# Substitutions in a minibinder against ribosomal protein bL25

The target is large ribosomal subunit protein bL25 from Buchnera aphidicola.

Target sequence: MLTLHAEIRKKTGKSSSRRLRKIYNKFPGIIYGTEKPSLHITIDHNEVINLQLNSTIYKKDLNIKLNNKKYLVKIKSIQRHPYKLKILHIDFLYSKN

Starting binder: SEEDFEELESQYDYAVKNGMAEKFLNILERYEKALEKMKGPEPQEYLGDIRIFIGKLRELLAQ

Predicted starting complex, target first:
């Protein structure tokens, strides 16, 4: 099972996507579901390699490691750059009720 | 751009450190093929960056 390393995203939008990417080497994502609160997260840009290696990633559960906790999720959607090796944003859904 | 190069360099360093150099080369080769079909200065500049890291990976893996 794939595990992605992430951190809670800061609340204010003062950081731009460019600054997050260049200085911190991260991209944004969100975990949400119908019965649980949304979590805004940042994901290590190097995780793009792991996501590119798995062609069935949309069908499988994966873990997001967030501070010392693991969240079981599925990928809902990935926003990718049209021709660069980078991910702009990922939507995750909680897998378990 | 300089930001794109730095992002690729970070991925290169990560891939080498974690024993993923051959897998990363395969990913970059797929991007190279797609980019070769694209027109315009921006995709072609990025193709140049991709080829730099393809070369570095091939040299590393030949050791």
């Amino acid at each position: 099972m794939l595990t992605l390393h992430a951190e809670i995203r800061k609340k204010t939008g003062k950081s731009s996507s460019r600054r997050l990417r260049k200085i911190y080497n991260k991209f944004p994502g969100i975990i949400y579901g119908t019965e649980k609160p949304s979590l805004h997260i940042t994901i290590d840009h190097n995780e793009v390699i792991n996501l590119q290696l798995n062609s069935t990633i949309y069908k499988k559960d994966l873990n997001i490691k967030l501070n010392n906790k693991k969240y079981l999720v599925k990928i809902k959607s990935i926003q990718r750059h049209p021709y660069k090796l980078k991910i702009l944003h990922i939507d995750f859904l909680y897998s378990k009720n | 751009s300089e930001e794109d190069f730095e992002e690729l360099e970070s991925q290169y360093d990560y891939a080498v450190k974690n024993g993923m150099a051959e897998k990363f080369l395969n990913i970059l080769e797929r991007y190279e093929k797609a980019l070769e079909k694209m027109k315009g200065p921006e995709p072609q500049e990025y193709l140049g960056d991709i080829r730099i890291f393809i070369g570095k990976l091939r040299e590393l893996l030949a050791q």

All structures and binding outcomes here come from prediction, and none has been measured.

## Round 1: Y31Q, E42S and Y46L

With Y31Q, E42S and Y46L, binding probably deteriorates sharply. In the starting design, binder Y31 and Y46 lie against target Y83 and K84 and hydrogen-bond to Q52 and the L85 backbone, respectively, while E42 only grazes Y83. The variant cannot be placed reliably on the target. Losing the aromatic rings is a plausible cause, though the substitutions are not separated.

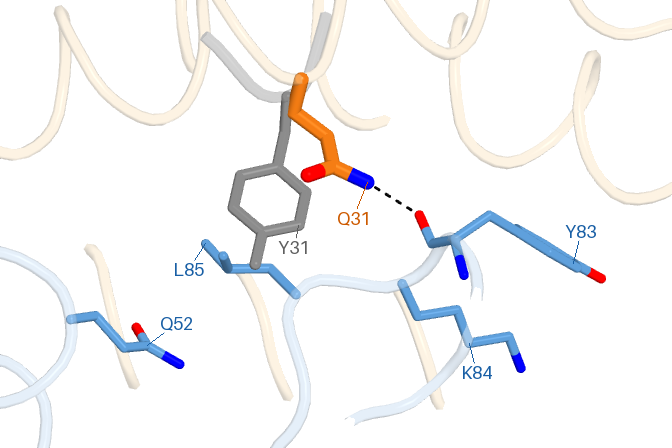
Y31Q near target Q52, Y83, K84 and L85, with the old side chain gray, the new one orange and target residues blue. Each close-up shows one of several predicted models, with close polar atoms joined by dashes; the text follows the consensus of the predictions, so the two can differ.

## Round 2: Q11M, A34M and M38V

Together, Q11M, A34M and M38V render the binder stickier in the model. Binder M11 gives up glutamine's hydrogen bond to target H45, keeps the contacts with H45, I49 and L85, and adds N46, including a backbone hydrogen bond. Binder M34 reaches target Y83 as V38 lets go, and Y31 loses its bond to Q52. Better nonpolar burial may explain the gain, but the credit cannot be divided. All three are carried forward.

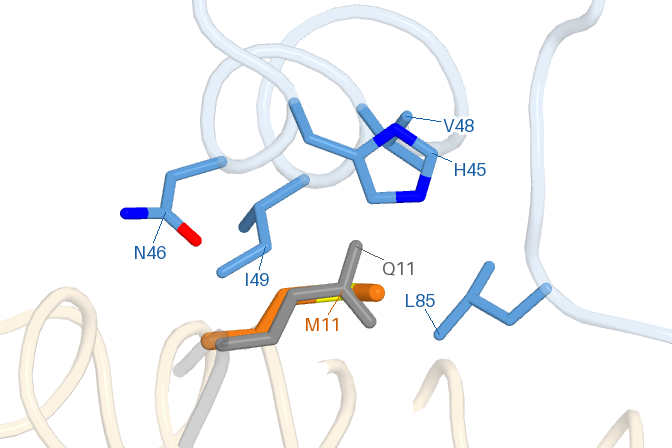
Q11M with target H45, N46, V48, I49 and L85.

## Round 3: D4T, Y14K and L35A

If the binder takes on D4T, Y14K and L35A, its engagement will likely be impaired relative to the best design so far. T4 loses the salt bridge to target K84, K14 touches I49 but no longer N46, and A35 still meets Y83. The binder shifts, breaking its S10 hydrogen bonds to target N25 and N46. These polar losses may contribute, and the substitutions are dropped.

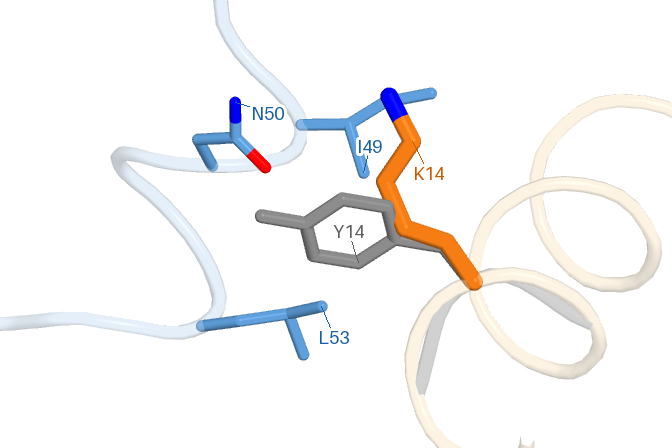
Y14K near target I49, N50 and L53, with the old binder overlaid on the new pose.

## Round 4: E7M

For the E7M variant, binding probably improves. The binder trades a salt bridge to target K86 for methionine contacts with H45 and K86. A flexible nonpolar chain against the histidine ring and the lysine's hydrocarbon stem may be worth more than a charge pair that competes with water. This becomes the best design so far.

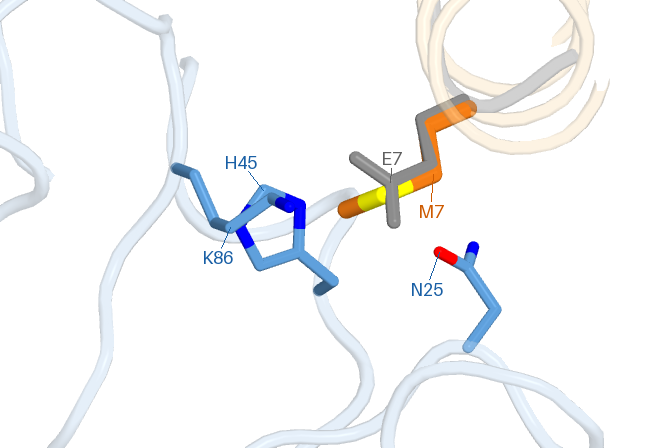
E7M with target N25, H45 and K86.

## Round 5: R30M, Y31Q and P43N

R30M, Y31Q and P43N are predicted to make the binder much less sticky. M30 loses a marginal contact with target Q52. Q31 keeps L85 but gives up the ring's contacts with Y83 and K84, and both Q31 and N43 form hydrogen bonds to Y83. The new bonds apparently cannot offset the losses, which include binder M11's contact with target V48. The set is discarded.

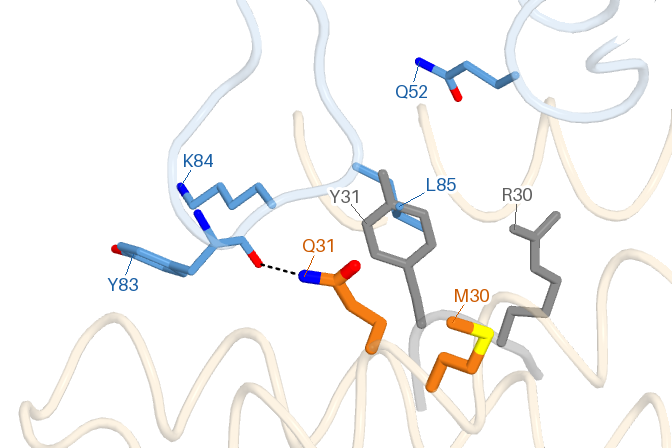
Y31Q and R30M with target Q52, Y83, K84 and L85.

## Round 6: F24I

With F24I, engagement will likely be severely impaired. Binder I24 still touches target I49, but M11 loses V48 and its backbone bond to N46, and I27 loses I49. The phenylalanine ring may support neighboring binder residues in a way that a smaller, branched side chain cannot, so F24 stays.

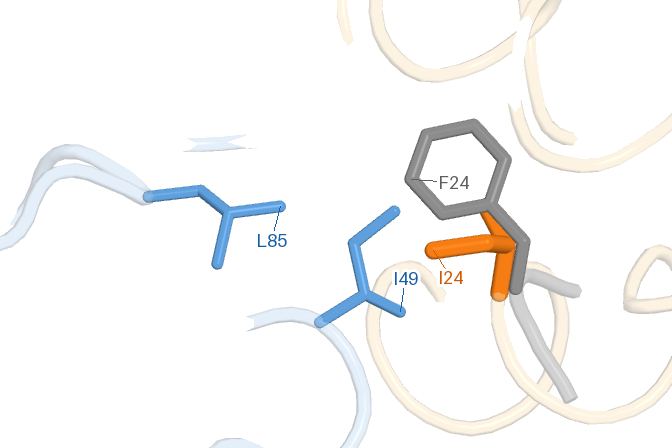
F24I with target I49 and L85.

## Round 7: I27L

For I27L, predicted binding improves. Binder L27 keeps target Q52 and L85, although both it and Y14 lose contact with I49. Meanwhile, binder M20 reaches target N50 and K23 gains a backbone hydrogen bond with Q52. Leucine branches farther from the backbone and suits helices better, which may let the second helix settle more favorably. The substitution joins the best design so far.

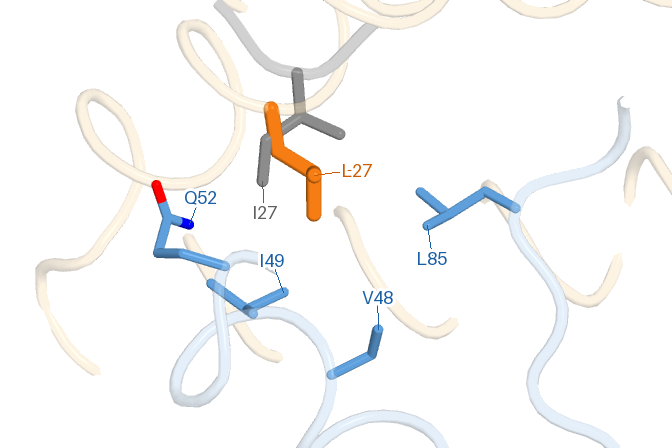
I27L with target V48, I49, Q52 and L85.

## Round 8: F24I

Repeated alongside L27, F24I renders the binder far less sticky in the model. Binder I24 now touches target L53 instead of I49, and M11 loses N46 and V48. A large loss in both backgrounds strengthens the inference that the ring organizes this nonpolar patch, and F24 is retained.

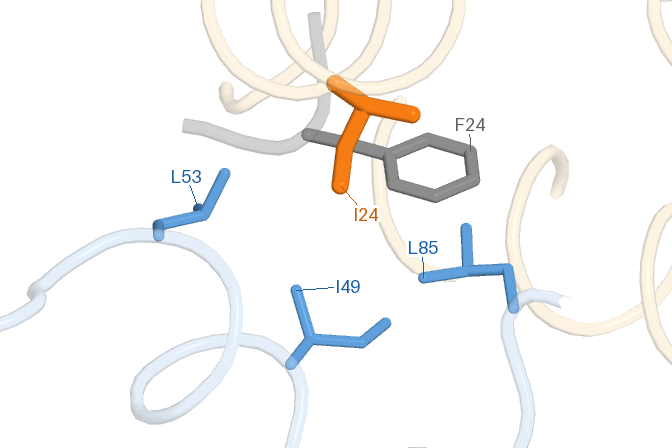
F24I with target I49, L53 and L85.

## Round 9: Y31D

If the binder takes on Y31D, its engagement will likely be greatly impaired. Binder Y31 covers target K84 and L85, whereas aspartate reaches only L85 and forms no salt bridge with the lysine. Together with the variants containing Y31Q, this suggests that the site needs a broad ring more than a small polar group. Y31 stays.

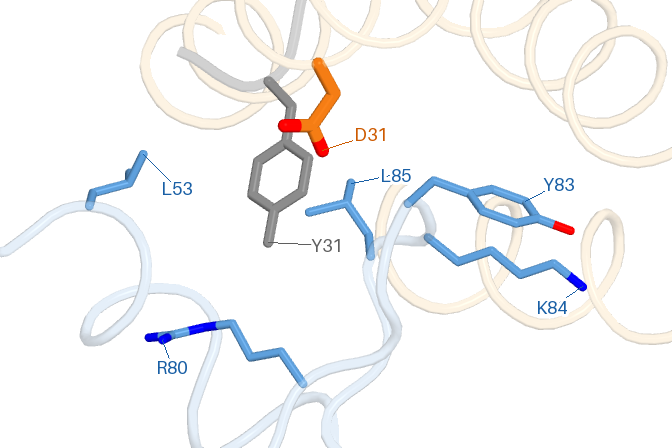
Y31D with target L53, R80, Y83, K84 and L85.

## Round 10: K23Q

For the K23Q variant, binding probably deteriorates markedly. Binder Q23 rests against target L53, the backbone hydrogen bond with Q52 disappears, and M11 loses N46 and V48. The interface seems to rearrange, although the contacts do not reveal why glutamine causes this. K23 is kept.

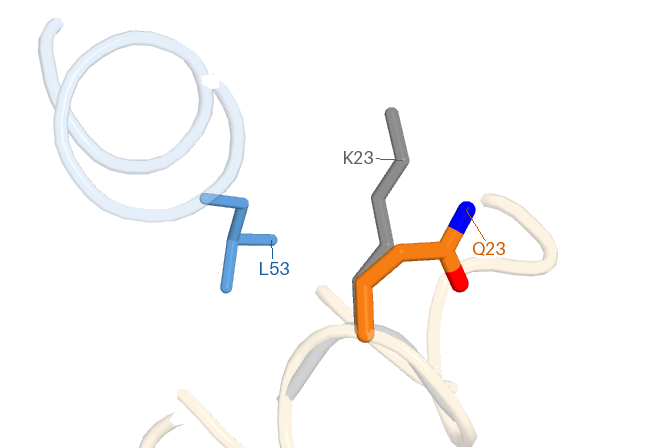
K23Q near target L53, with the old binder overlaid on the new pose.

## Round 11: M7N

M7N is expected to make the binder much less sticky. Where methionine lies against target H45 and K86, asparagine only brushes N25. Binder M11 also loses target V48, and Y14 and M20 lose N50. Asparagine is probably too short and polar to fill the site, and it is not adopted.

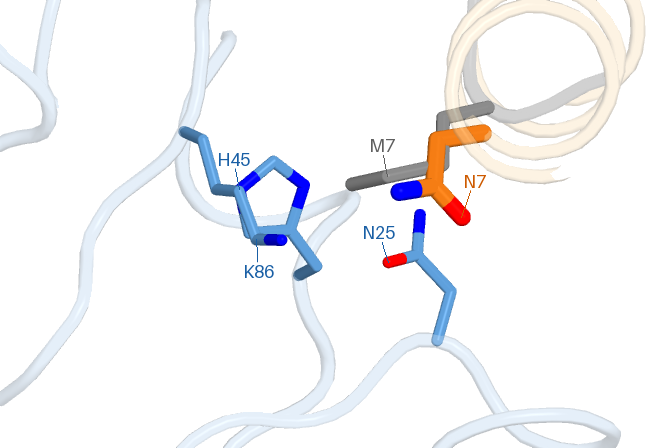
M7N with target N25, H45 and K86.

## Round 12: M11L

With M11L, engagement will likely suffer greatly. Binder L11 retains target H45, N46, I49 and L85 but misses V48 and the backbone bond to N46. Other binder links to N50 and Q52 change too, with Y14 and M20 both leaving N50. Hydrophobicity alone seems insufficient, and methionine's slender reach may be what matters. M11 stays.

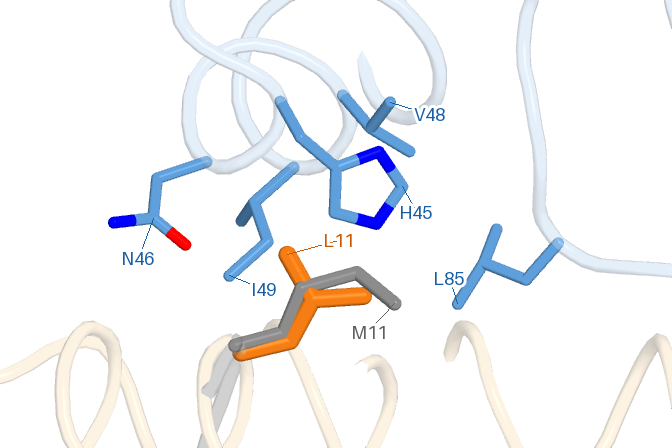
M11L with target H45, N46, V48, I49 and L85.

## Round 13: M11E

For M11E, predicted binding deteriorates sharply. Binder E11 hydrogen-bonds to target H45, as the original glutamine does, but loses V48, L85 and the backbone bond to N46. Placing a charge among these largely nonpolar residues probably costs more than the new bond returns, so methionine remains.

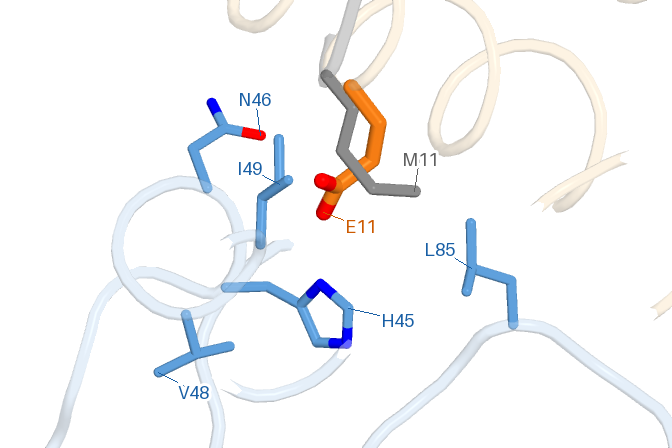
M11E with target H45, N46, V48, I49 and L85.

## Round 14: E3D

In the model, E3D leaves the binder about as sticky as before. Binder E3 only skims target K22, while D3 forms a salt bridge with it. A charge pair at the edge of the interface may offer little net benefit, and the best design so far keeps E3.

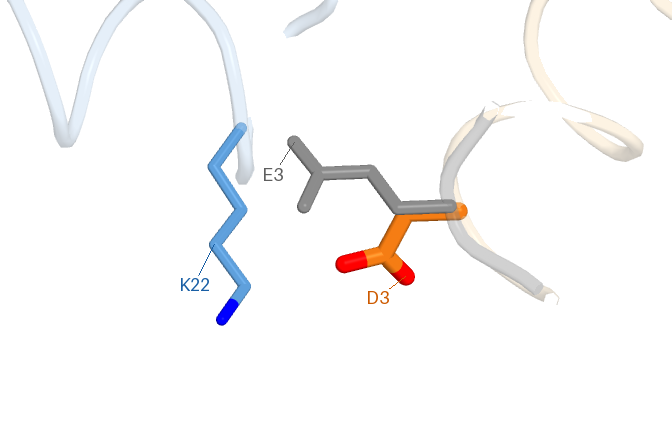
E3D with target K22.

## Round 15: M20P, L35M and Y46K

If the binder takes on M20P, L35M and Y46K, its engagement will likely be severely impaired. Beforehand, binder M20 meets target I49 and N50, L35 meets Y83, and Y46 lies along Y83 and K84 while bonding to the L85 backbone. The variant has no trustworthy bound arrangement. Proline may disturb the second helix and lysine may repel target K84, but neither effect is isolated. None is kept.

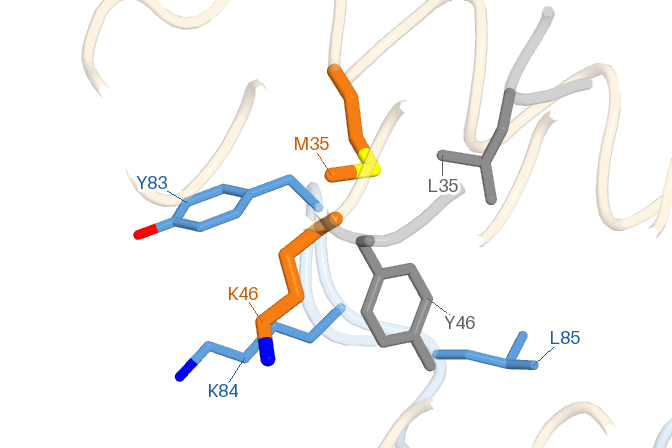
Y46K and L35M near target Y83, K84 and L85.

## Round 16: M7F

For the M7F variant, binding probably deteriorates substantially. Binder F7 keeps target H45 and K86 and adds N25, yet nearby M11 loses N46 and V48. The rigid ring may crowd the first helix out of position. Methionine, which outperforms glutamate, asparagine and phenylalanine here in the predictions, is retained.

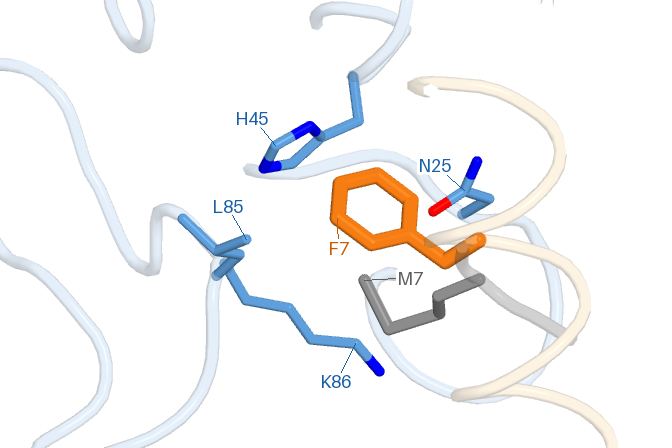
M7F with target N25, H45, L85 and K86.

## Round 17: D49L

D49L is predicted to leave the binder neither more nor less sticky. Neither aspartate nor leucine at this position in the binder's third helix makes lasting contact with the target, which probably explains the indifference. The substitution is not carried forward.

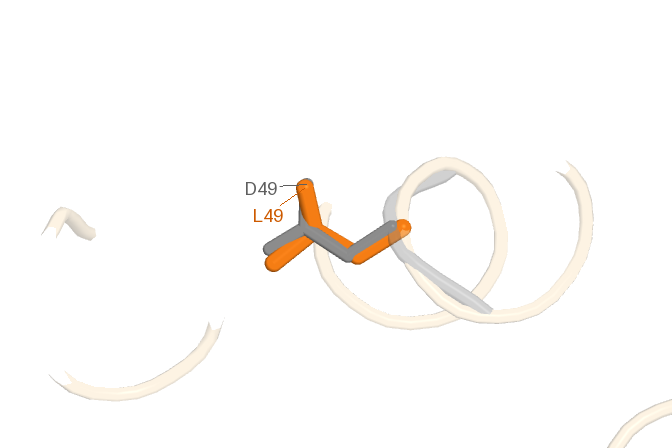
D49L, with no target residue close enough to be drawn.

## What the target wants from a binder

The best design overall emerges from round 7 and carries E7M, Q11M, I27L, A34M and M38V. Its interface is modelled with confidence, and its predicted binding is far better than that of the starting design.

Final binder: SEEDFEMLESMYDYAVKNGMAEKFLNLLERYEKMLEKVKGPEPQEYLGDIRIFIGKLRELLAQ

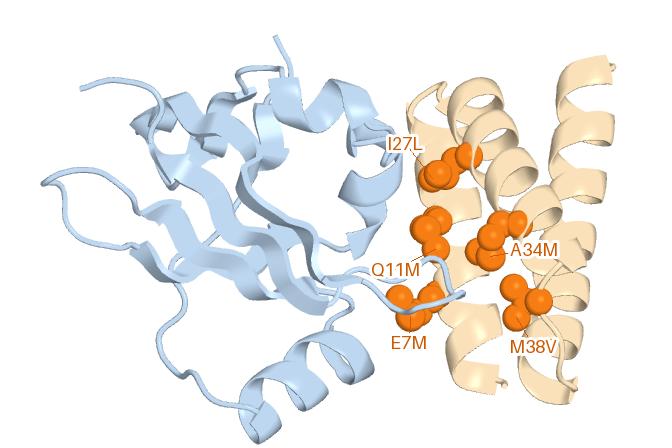
The final complex, with the target pale blue, the binder pale orange and side chains that differ from the start as orange spheres.

The predictions favor long, flexible, nonpolar side chains at binder positions 7 and 11. M7 covers target H45 and K86, while M11 reaches among H45, N46, V48, I49 and L85. On the binder's second helix, they favor phenylalanine at 24 against target I49, leucine at 27 against Q52 and L85, tyrosine at 31 over K84 and L85, and lysine over glutamine at 23.

The favored design also surrounds target Y83 with binder M34, L35, P43 and Y46, and keeps polar links from binder D4 to target K84 and K86, S10 to N25 and N46, and Y14 to N50. None of these binder positions is tested alone, so their individual importance is less certain.

The predictions argue against polar or bulky aromatic residues at binder position 7, branching or charge at 11, and removing the rings at 24 and 31. An added salt bridge or hydrogen bond is no guarantee of improvement, and variants that pull binder M11 away from target V48 consistently fare much worse in the model.